# Nanobody mutations against an Acetobacteraceae phasin

Target, phasin protein from Acetobacteraceae: MSRSPAADLAPLIKLLQAGVPPARAAAEFSRVLAIWTAELKDDGEQLQERLSGLAEQMTTGIEEMHEGIAEASDKGKPTLRRILATHEAVLDEVRKAQGAG

Starting nanobody (VHH), numbered sequentially along the chain: EVQVVESGGGLVQPGGSLRLSCAASGFSPSTVPLSMAWYRQAPGNQHERVAIIFSQGITDYPDSVKGRFTISRDNAKNTGYLQMNSLKSEDTAVYYCARKERRRDSPDKYIYWGQGTQVTVSS

Backbone model:
């Protein structure tokens, strides 16, 4: 029995959108990674595929957020920059997980 | 050719609500939706962005509408929405949807605008 990767990621997505402190979002990614590692313990290729897909999606989204910050209101920029920093910290963790395999 | 059409405007009393739609058509399979934003313009004024939704679903609003307006979109239908609640007379304007998109495997980005939909808030 397997769960969809999207369902596993939903709590992380909420934390990212809220722009929580980076350590909190990184901890949630660690929870997802533990789930995927246990589920896919004999299928390292699929684990790397999930991590690569997440890294690509986050990289694209981060680039688009930089453009959106340039368009944001002066009052909105600090909030969007906080959300961006949370995303970047999690992407760092995703990339570390890719390298650990 | 990508076309953007806004709808849902009209006349409403203060305190009322309206839901605007932003329908896009004519894109190719290689089109990747990025951000979508709503702008408004009253006569004699510059455009004011009132909502933006980024590709990841993150949103931003100016203080003038925060808490009253909600942007959303349905990528499967290529349609975006602006829910406007607690409308005030100062919200009277022509509302425009702007959609930013790119082509798959290209860094080039394009912005498409509709012709606008009138929102009038009057007592």
């Amino acid at each position: 029995m397997s769960r969809s990767p999207a369902a596993d990621l939903a709590p992380l997505i909420k934390l990212l959108q809220a722009g929580v402190p980076p350590a909190r979002a990184a901890a949630e990614f660690s929870r997802v990674l533990a789930i995927w590692t246990a589920e896919l313990k004999d299928d390292g290729e699929q684990l790397q595929e999930r991590l690569s897909g997440l890294a690509e999606q986050m990289t694209t989204g981060i680039e688009e957020m930089h453009e959106g910050i340039a368009e944001a209101s002066d009052k909105g920029k600090p909030t969007l920059r906080r959300i961006l920093a949370t995303h970047e910290a999690v992407l760092d963790e995703v990339r570390k997980a890719q390298g650990a395999g | 050719e990508v076309q953007v059409v806004e709808s849902g405007g009209g006349l409403v009393q203060p305190g009322g609500s309206l839901r605007l739609s932003c329908a896009a058509s004519g894109f190719s399979p290689s089109t990747v939706p990025l951000s979508m934003a709503w702008y408004r313009q009253a006569p004699g004024n510059q455009h004011e962005r009132v909502a933006i939704i980024f590709s990841q679903g993150i949103t931003d609003y100016p203080d003038s509408v925060k808490g009253r307006f909600t942007i959303s979109r349905d990528n499967a239908k290529n349609t975006g929405y602006l829910q406007m609640n607690s409308l005030k007379s100062e919200d009277t304007a022509v509302y425009y949807c702007a959609r930013k998109e790119r082509r798959r495997d290209s860094p080039d980005k394009y912005i498409y605008w509709g012709q606008g939909t009138q929102v009038t808030v009057s007592s």

All structures and effects described here are computed predictions, and none is measured in a lab.

Step 1. F54V and D60E alter CDR2 of the starting nanobody, the first template. Phe54 rests against target Gly68 and Leu80, and Asp60 also touches that leucine. The pair is predicted to impair binding. The variant cannot be placed reliably, though valine may be too small to cover the surface the ring does.

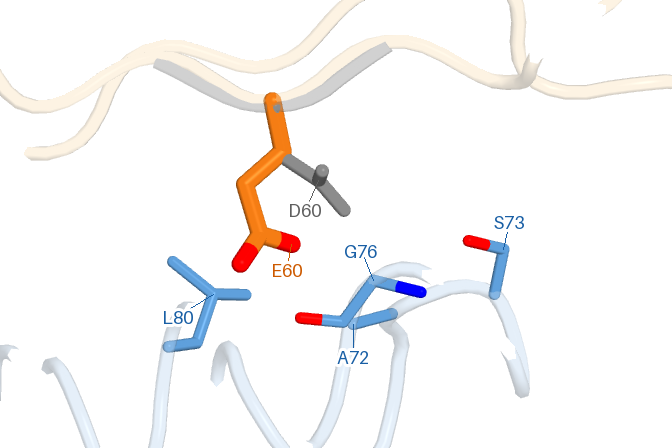
D60E near target Ala72, Ser73, Gly76 and Leu80, with the variant laid onto the earlier pose (old side chain gray, new one orange, target residues blue). The close-ups each come from a single predicted structure, whose polar contacts are dashed; the discussion ignores those that don't recur across predictions.

Step 2. Q56Y and G57L add bulk to CDR2. Gln56 lies against target Gly61 and hydrogen-bonds through its backbone to target Gln17, which Gly57 only grazes. Predicted affinity decreases. No dependable pose emerges, so contacts cannot show which mutation is responsible.

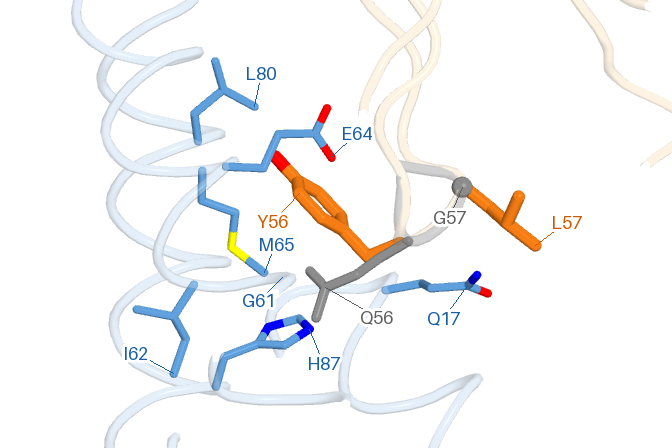
Q56Y and G57L with target Gln17, Gly61, Met65 and His87.

Step 3. I58L rearranges a side chain that packs against target Gln17, Met65 and Ile83, while D60N removes the charge beside target Leu80. The variant ranks worse. Its placement is uncertain; either isoleucine's branching or aspartate's charge could matter.

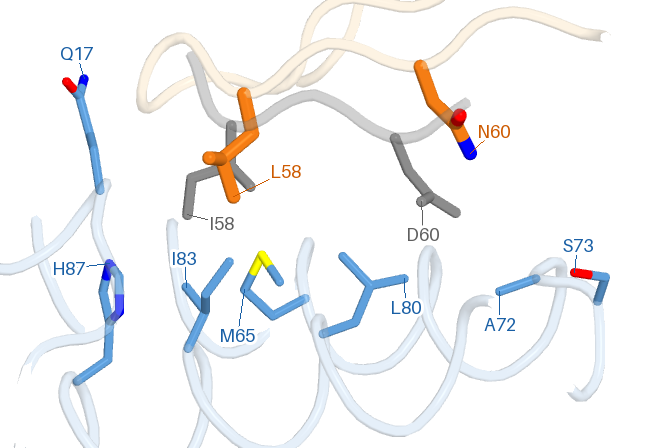
I58L and D60N with target Gln17, Met65, Leu80 and Ile83.

Step 4. S35A changes a CDR1 serine with no stable target contact, and Q56L replaces the glutamine lying on target Gly61. Predicted affinity increases greatly, and this becomes the template. Leu56 keeps the glutamine's contacts and adds packing on target Gln57. The backbones of Ala35 and Ser55 now hydrogen-bond to target Glu64, while framework Arg49 loses its bond to the backbone of target Glu71. Nonpolar packing and a closer fit around Glu64 probably help, but neither mutation is tested alone.

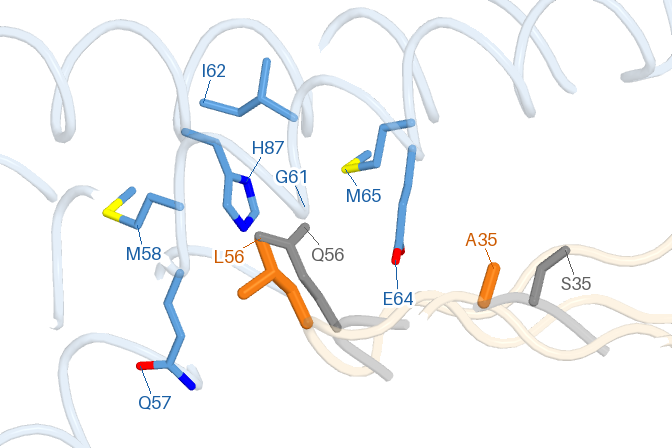
Q56L and S35A with target Gln57, Met58, Gly61 and Glu64.

Step 5. F54M replaces the ring covering target Glu64, Met65 and Gly68, and S55Y replaces a serine bonded to Glu64 through both backbone and side chain. The variant is predicted to bind far worse. It has no trustworthy pose; tyrosine may not fit so close to the target helix, and methionine lacks the ring's flat face.

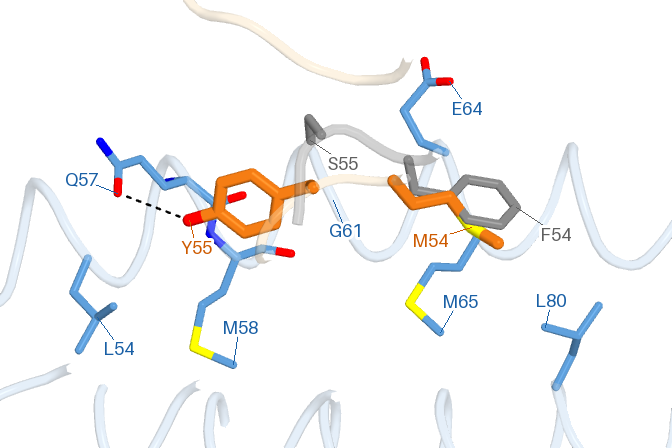
S55Y and F54M with target Gln57, Gly61, Glu64 and Met65.

Step 6. L34N makes polar a CDR1 residue that leans on target Glu64. K109R changes a CDR3 lysine forming salt bridges with target Glu63 and Glu67. Together they are expected to hurt substantially. Asn34 hardly reaches Glu64, Arg109 pairs only with Glu67, and Leu56 leaves target Gly61, although Ala35 gains packing on Glu64. Lost packing and poorer charge pairing are both plausible causes.

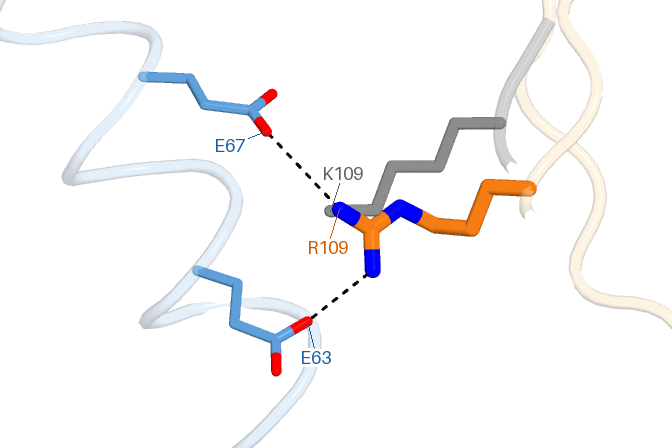
K109R with target Glu63 and Glu67.

Step 7. S55H puts a ring in place of the serine bonded to target Glu64, and I58L changes the residue nestled among target Gln17, Met65, Ile83 and His87. Predicted affinity decreases sharply. The complex is too uncertain to read, but both sites may be sensitive to side-chain shape.

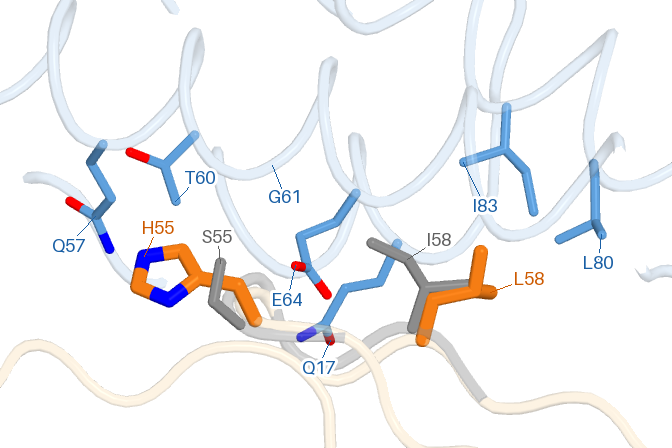
I58L and S55H with target Gln17, Gly61, Glu64 and Ile83.

Step 8. L34N and S55A both alter partners of target Glu64: Leu34 packs against it and Ser55 hydrogen-bonds to it. The result ranks far worse than the template. No clear binding mode is found. Removing a nonpolar contact and a hydroxyl together may leave that glutamate poorly held.

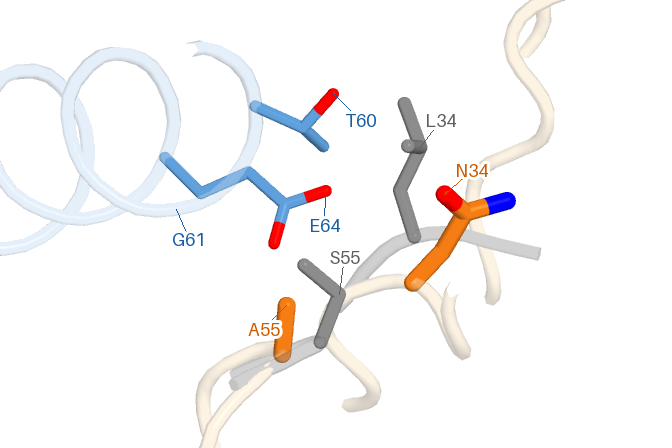
S55A and L34N with target Thr60, Gly61 and Glu64.

Step 9. L56E and G57D bring acids into CDR2, where Leu56 touches target Gln57 and Gly61 and Gly57 brushes target Gln17. The mutations are predicted to impair binding. Binder Glu56 keeps the backbone bond to Gln17 but trades the leucine's packing for packing and a hydrogen bond with target His87; Asp57 stays marginal. The new bond may not repay the lost contacts, and negative charge probably suits this glutamate-rich site poorly.

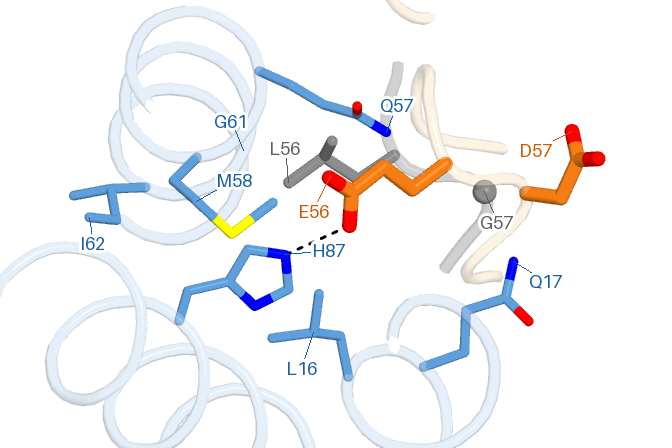
L56E and G57D with target Gln17, Gln57, Gly61 and His87.

Step 10. F54W enlarges the ring on target Glu64, Met65 and Gly68, and G57T adds a branched side chain at a faint contact with target Gln17. This variant is predicted to bind much worse. Its pose is unresolved, so crowding by tryptophan and loop strain from threonine remain guesses.

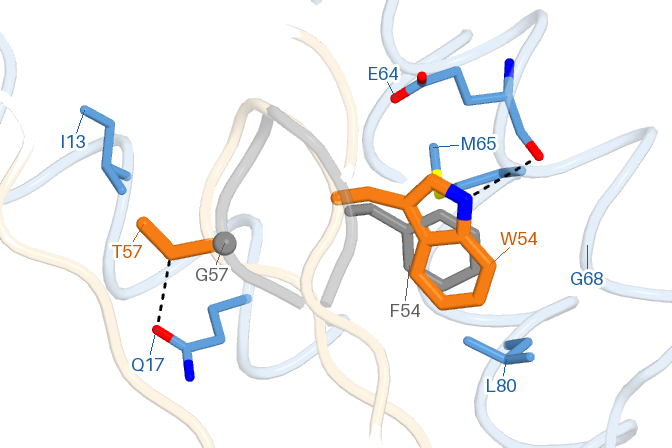
F54W and G57T with target Gln17, Glu64, Met65 and Gly68.

Step 11. P33Y replaces a CDR1 proline that makes no lasting target contact, and G57N replaces the glycine skimming target Gln17. The pair is predicted to improve binding and joins the template. The pose shifts: Tyr33 packs against target Gln57, and Ser55 bonds to that residue's backbone while losing its own backbone bond to target Glu64. Ala35 gains packing on Glu64, Phe54 moves from target Gly68 to Leu80, and Arg49 stops packing on target Glu71. Binder Asn57 remains peripheral. The new aromatic contact is a plausible cause, though either mutation could reshape its loop.

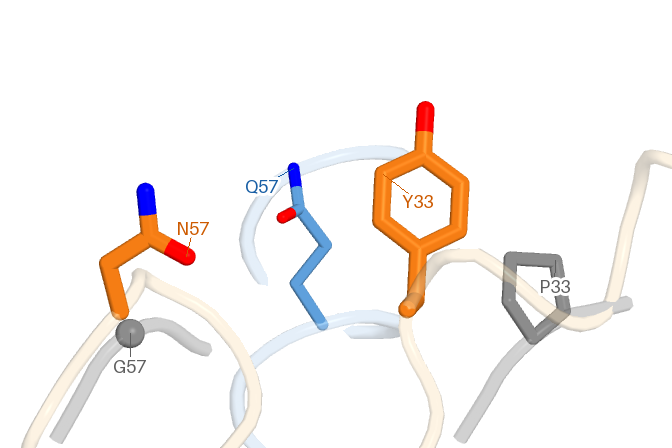
P33Y and G57N with target Gln57, the old binder laid onto the new pose.

Step 12. A35Y enlarges the alanine against target Glu64, and K109N neutralizes the lysine paired with target Glu63, Glu64 and Glu67. Predicted affinity decreases steeply. No reliable complex results. Asparagine cannot form those salt bridges, and tyrosine is probably too large for the alanine's space.

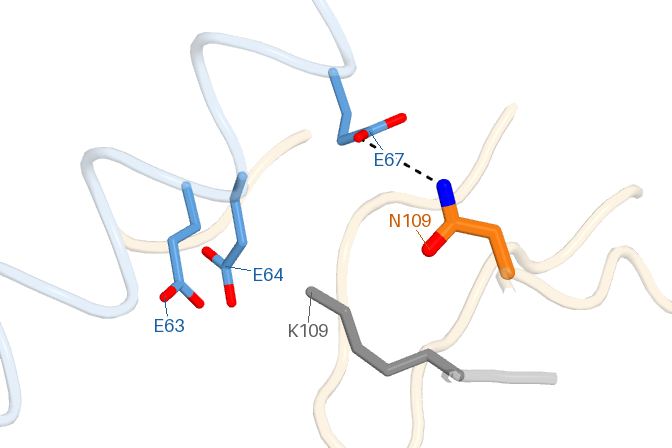
K109N with target Glu63, Glu64 and Glu67.

Step 13. F54Y adds a hydroxyl to the ring touching target Glu64, Met65 and Leu80, and S55T adds a methyl to the serine bonded to the backbone of target Gln57. The variant ranks worse. Tyr54 loses Leu80, and Thr55 hydrogen-bonds to Glu64 instead. Binder Tyr33, Leu56 and Ile58 lose packing on target Gln57, Leu54 and Leu16, respectively, which suggests that even small additions here unsettle the surrounding fit.

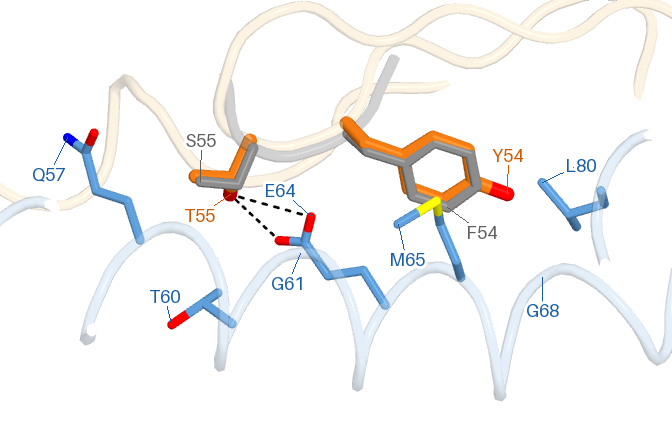
F54Y and S55T with target Gln57, Glu64, Met65 and Leu80.

Step 14. I58S shrinks the side chain set among target Leu16, Gln17, Met65 and His87, and D60N changes the aspartate on target Leu80. The combination is expected to hurt severely. The binder finds no convincing position, perhaps because serine cannot fill isoleucine's partly nonpolar site.

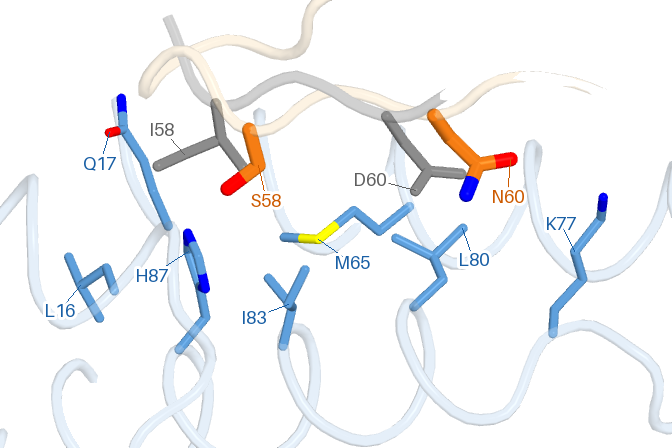
I58S and D60N with target Leu16, Gln17, Met65, Leu80 and His87.

Step 15. L34P and A35L change CDR1, where Leu34 lightly touches target Thr60 and Glu64 and Ala35 sits against Glu64. The variant is predicted to bind far worse. Pro34 makes no stable contact, while Leu35 still meets Glu64 and Ser55 regains its backbone bond there. Binder Lys100 and Lys109 both lose their salt bridges to that glutamate, and Leu56 leaves target Leu54. Extra bulk or an altered backbone probably disturbs the arrangement around Glu64.

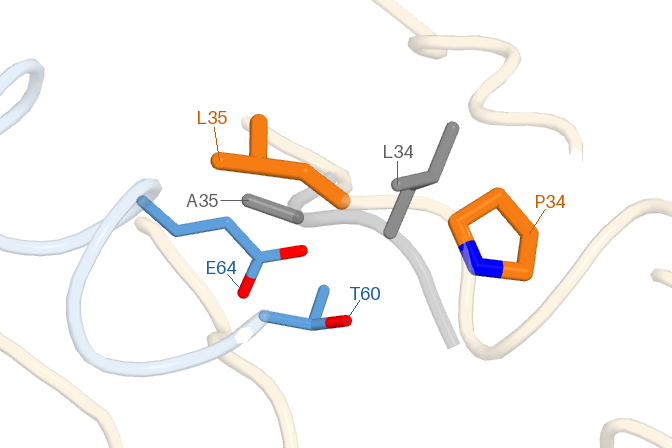
A35L and L34P with target Thr60 and Glu64.

Step 16. L34I changes the leucine grazing target Thr60 and Glu64, and K100T removes a CDR3 lysine paired with target Glu64 and Glu67. A large decrease in predicted affinity follows. The pose is doubtful, but threonine's inability to form salt bridges is a reasonable explanation; Ile34 may also contribute.

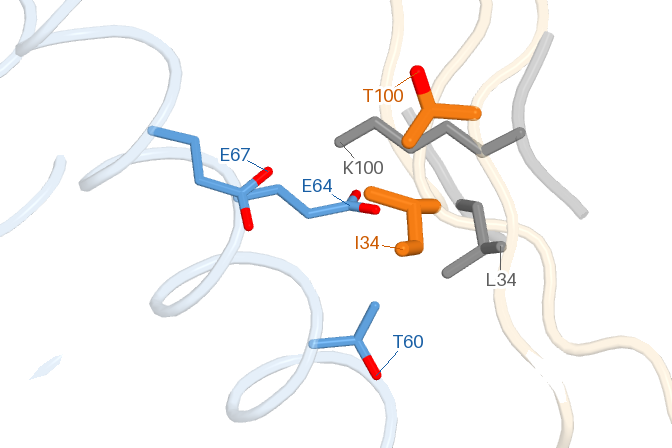
L34I and K100T with target Thr60, Glu64 and Glu67, the variant laid onto the earlier pose.

Step 17. V32R in CDR1 and Y110R in CDR3 replace residues with no persistent target contact. Predicted affinity increases, and both enter the template. Neither arginine settles against the target, but Tyr33 gains packing on target Thr60 and Lys100 on target Glu64. Direct contacts of the mutated residues do not explain the gain; longer-range attraction to the acidic helix or a subtle loop adjustment might.

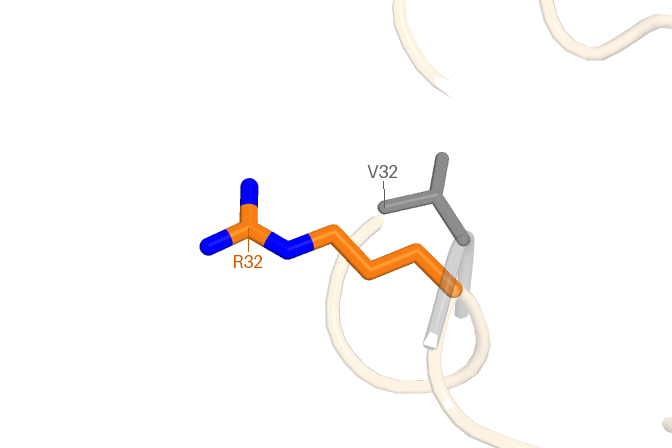
V32R, with no target residue near enough to be drawn.

Step 18. D60L makes the residue on target Leu80 nonpolar, and K109Y replaces the lysine paired with target Glu64 and Glu67. The mutations are predicted to impair binding strongly. Leu60 still touches Leu80, but Tyr109 has no steady partner. Binder Tyr33 loses target Thr60, and Leu34 and Ala35 lose their packing on Glu64. The missing salt bridges may loosen CDR1 as well.

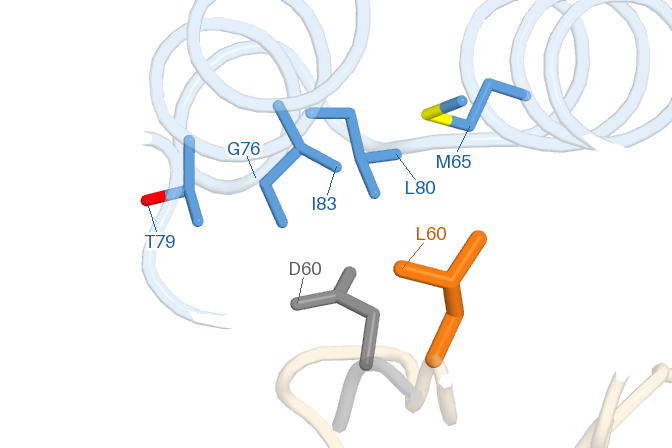
D60L with target Met65, Thr79, Leu80 and Ile83.

Step 19. Y33P restores proline where tyrosine covers target Glu56, Gln57 and Thr60, and L56N replaces the leucine against target Ile13, Leu54 and Gln57. The variant ranks far worse. Pro33 holds no stable contact, and Asn56 offers only a backbone bond to target Gln17. The pose shifts, recovering the contacts lost in step 11, while Leu34 and Ala35 stop packing on target Glu64 and Phe54 leaves target Leu80. This suggests that Tyr33, Leu56 or both stabilize the template's pose.

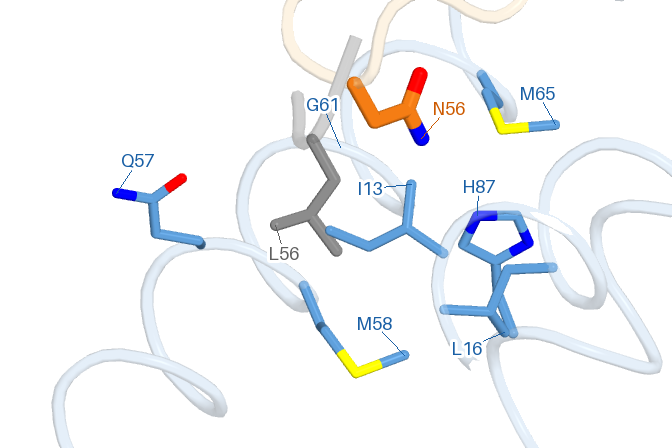
L56N with target Ile13, Leu16, Gln57 and Met58.

The best design overall is the template from step 17. It carries V32R, P33Y, S35A, Q56L, G57N and Y110R, has a confidently modelled interface, and is predicted to bind far better than the starting nanobody.

Final sequence: EVQVVESGGGLVQPGGSLRLSCAASGFSPSTRYLAMAWYRQAPGNQHERVAIIFSLNITDYPDSVKGRFTISRDNAKNTGYLQMNSLKSEDTAVYYCARKERRRDSPDKRIYWGQGTQVTVSS

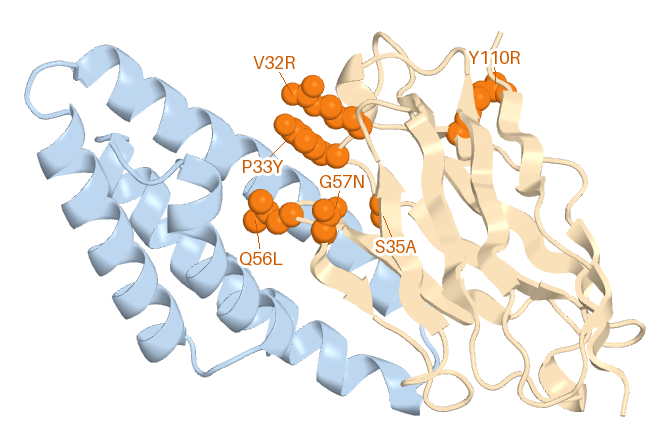
The whole final complex, with the target pale blue, the binder pale orange and the side chains that differ from the start as orange spheres.

Against this target, the predictions favor positive charge facing the acidic helix. Binder Lys100 and Lys109 pair with target Glu64 and Glu67, and framework Arg49 with target Glu71. Arginines at binder positions 32 and 110 are favored as a pair despite lacking steady contacts. Other polar links, untested by mutation, join binder Tyr39, Thr59 and Asp63 to target Glu71, Gln17 and Lys75, respectively.

They also favor closely fitted packing: aromatic Tyr33 over target Glu56, Gln57 and Thr60; Phe54 on target Glu64, Met65 and Leu80; aliphatic Leu56 against target Ile13 and Leu54; and Ile58 among target Leu16, Met65 and His87. Small side chains appear to suit binder positions 35 and 55, with Ala35 joining Leu34 on target Glu64 and Ser55 bonding to the target backbone.

The predictions argue against replacing either CDR3 lysine, enlarging Ala35, or putting acids at binder positions 56 and 57. Every variant that changes binder Leu34, Phe54, Ser55, Ile58 or Asp60 also ranks worse, even with a conservative substitution. Because all mutations come in pairs, these preferences are inferred, but keeping those residues is the choice the predictions best support.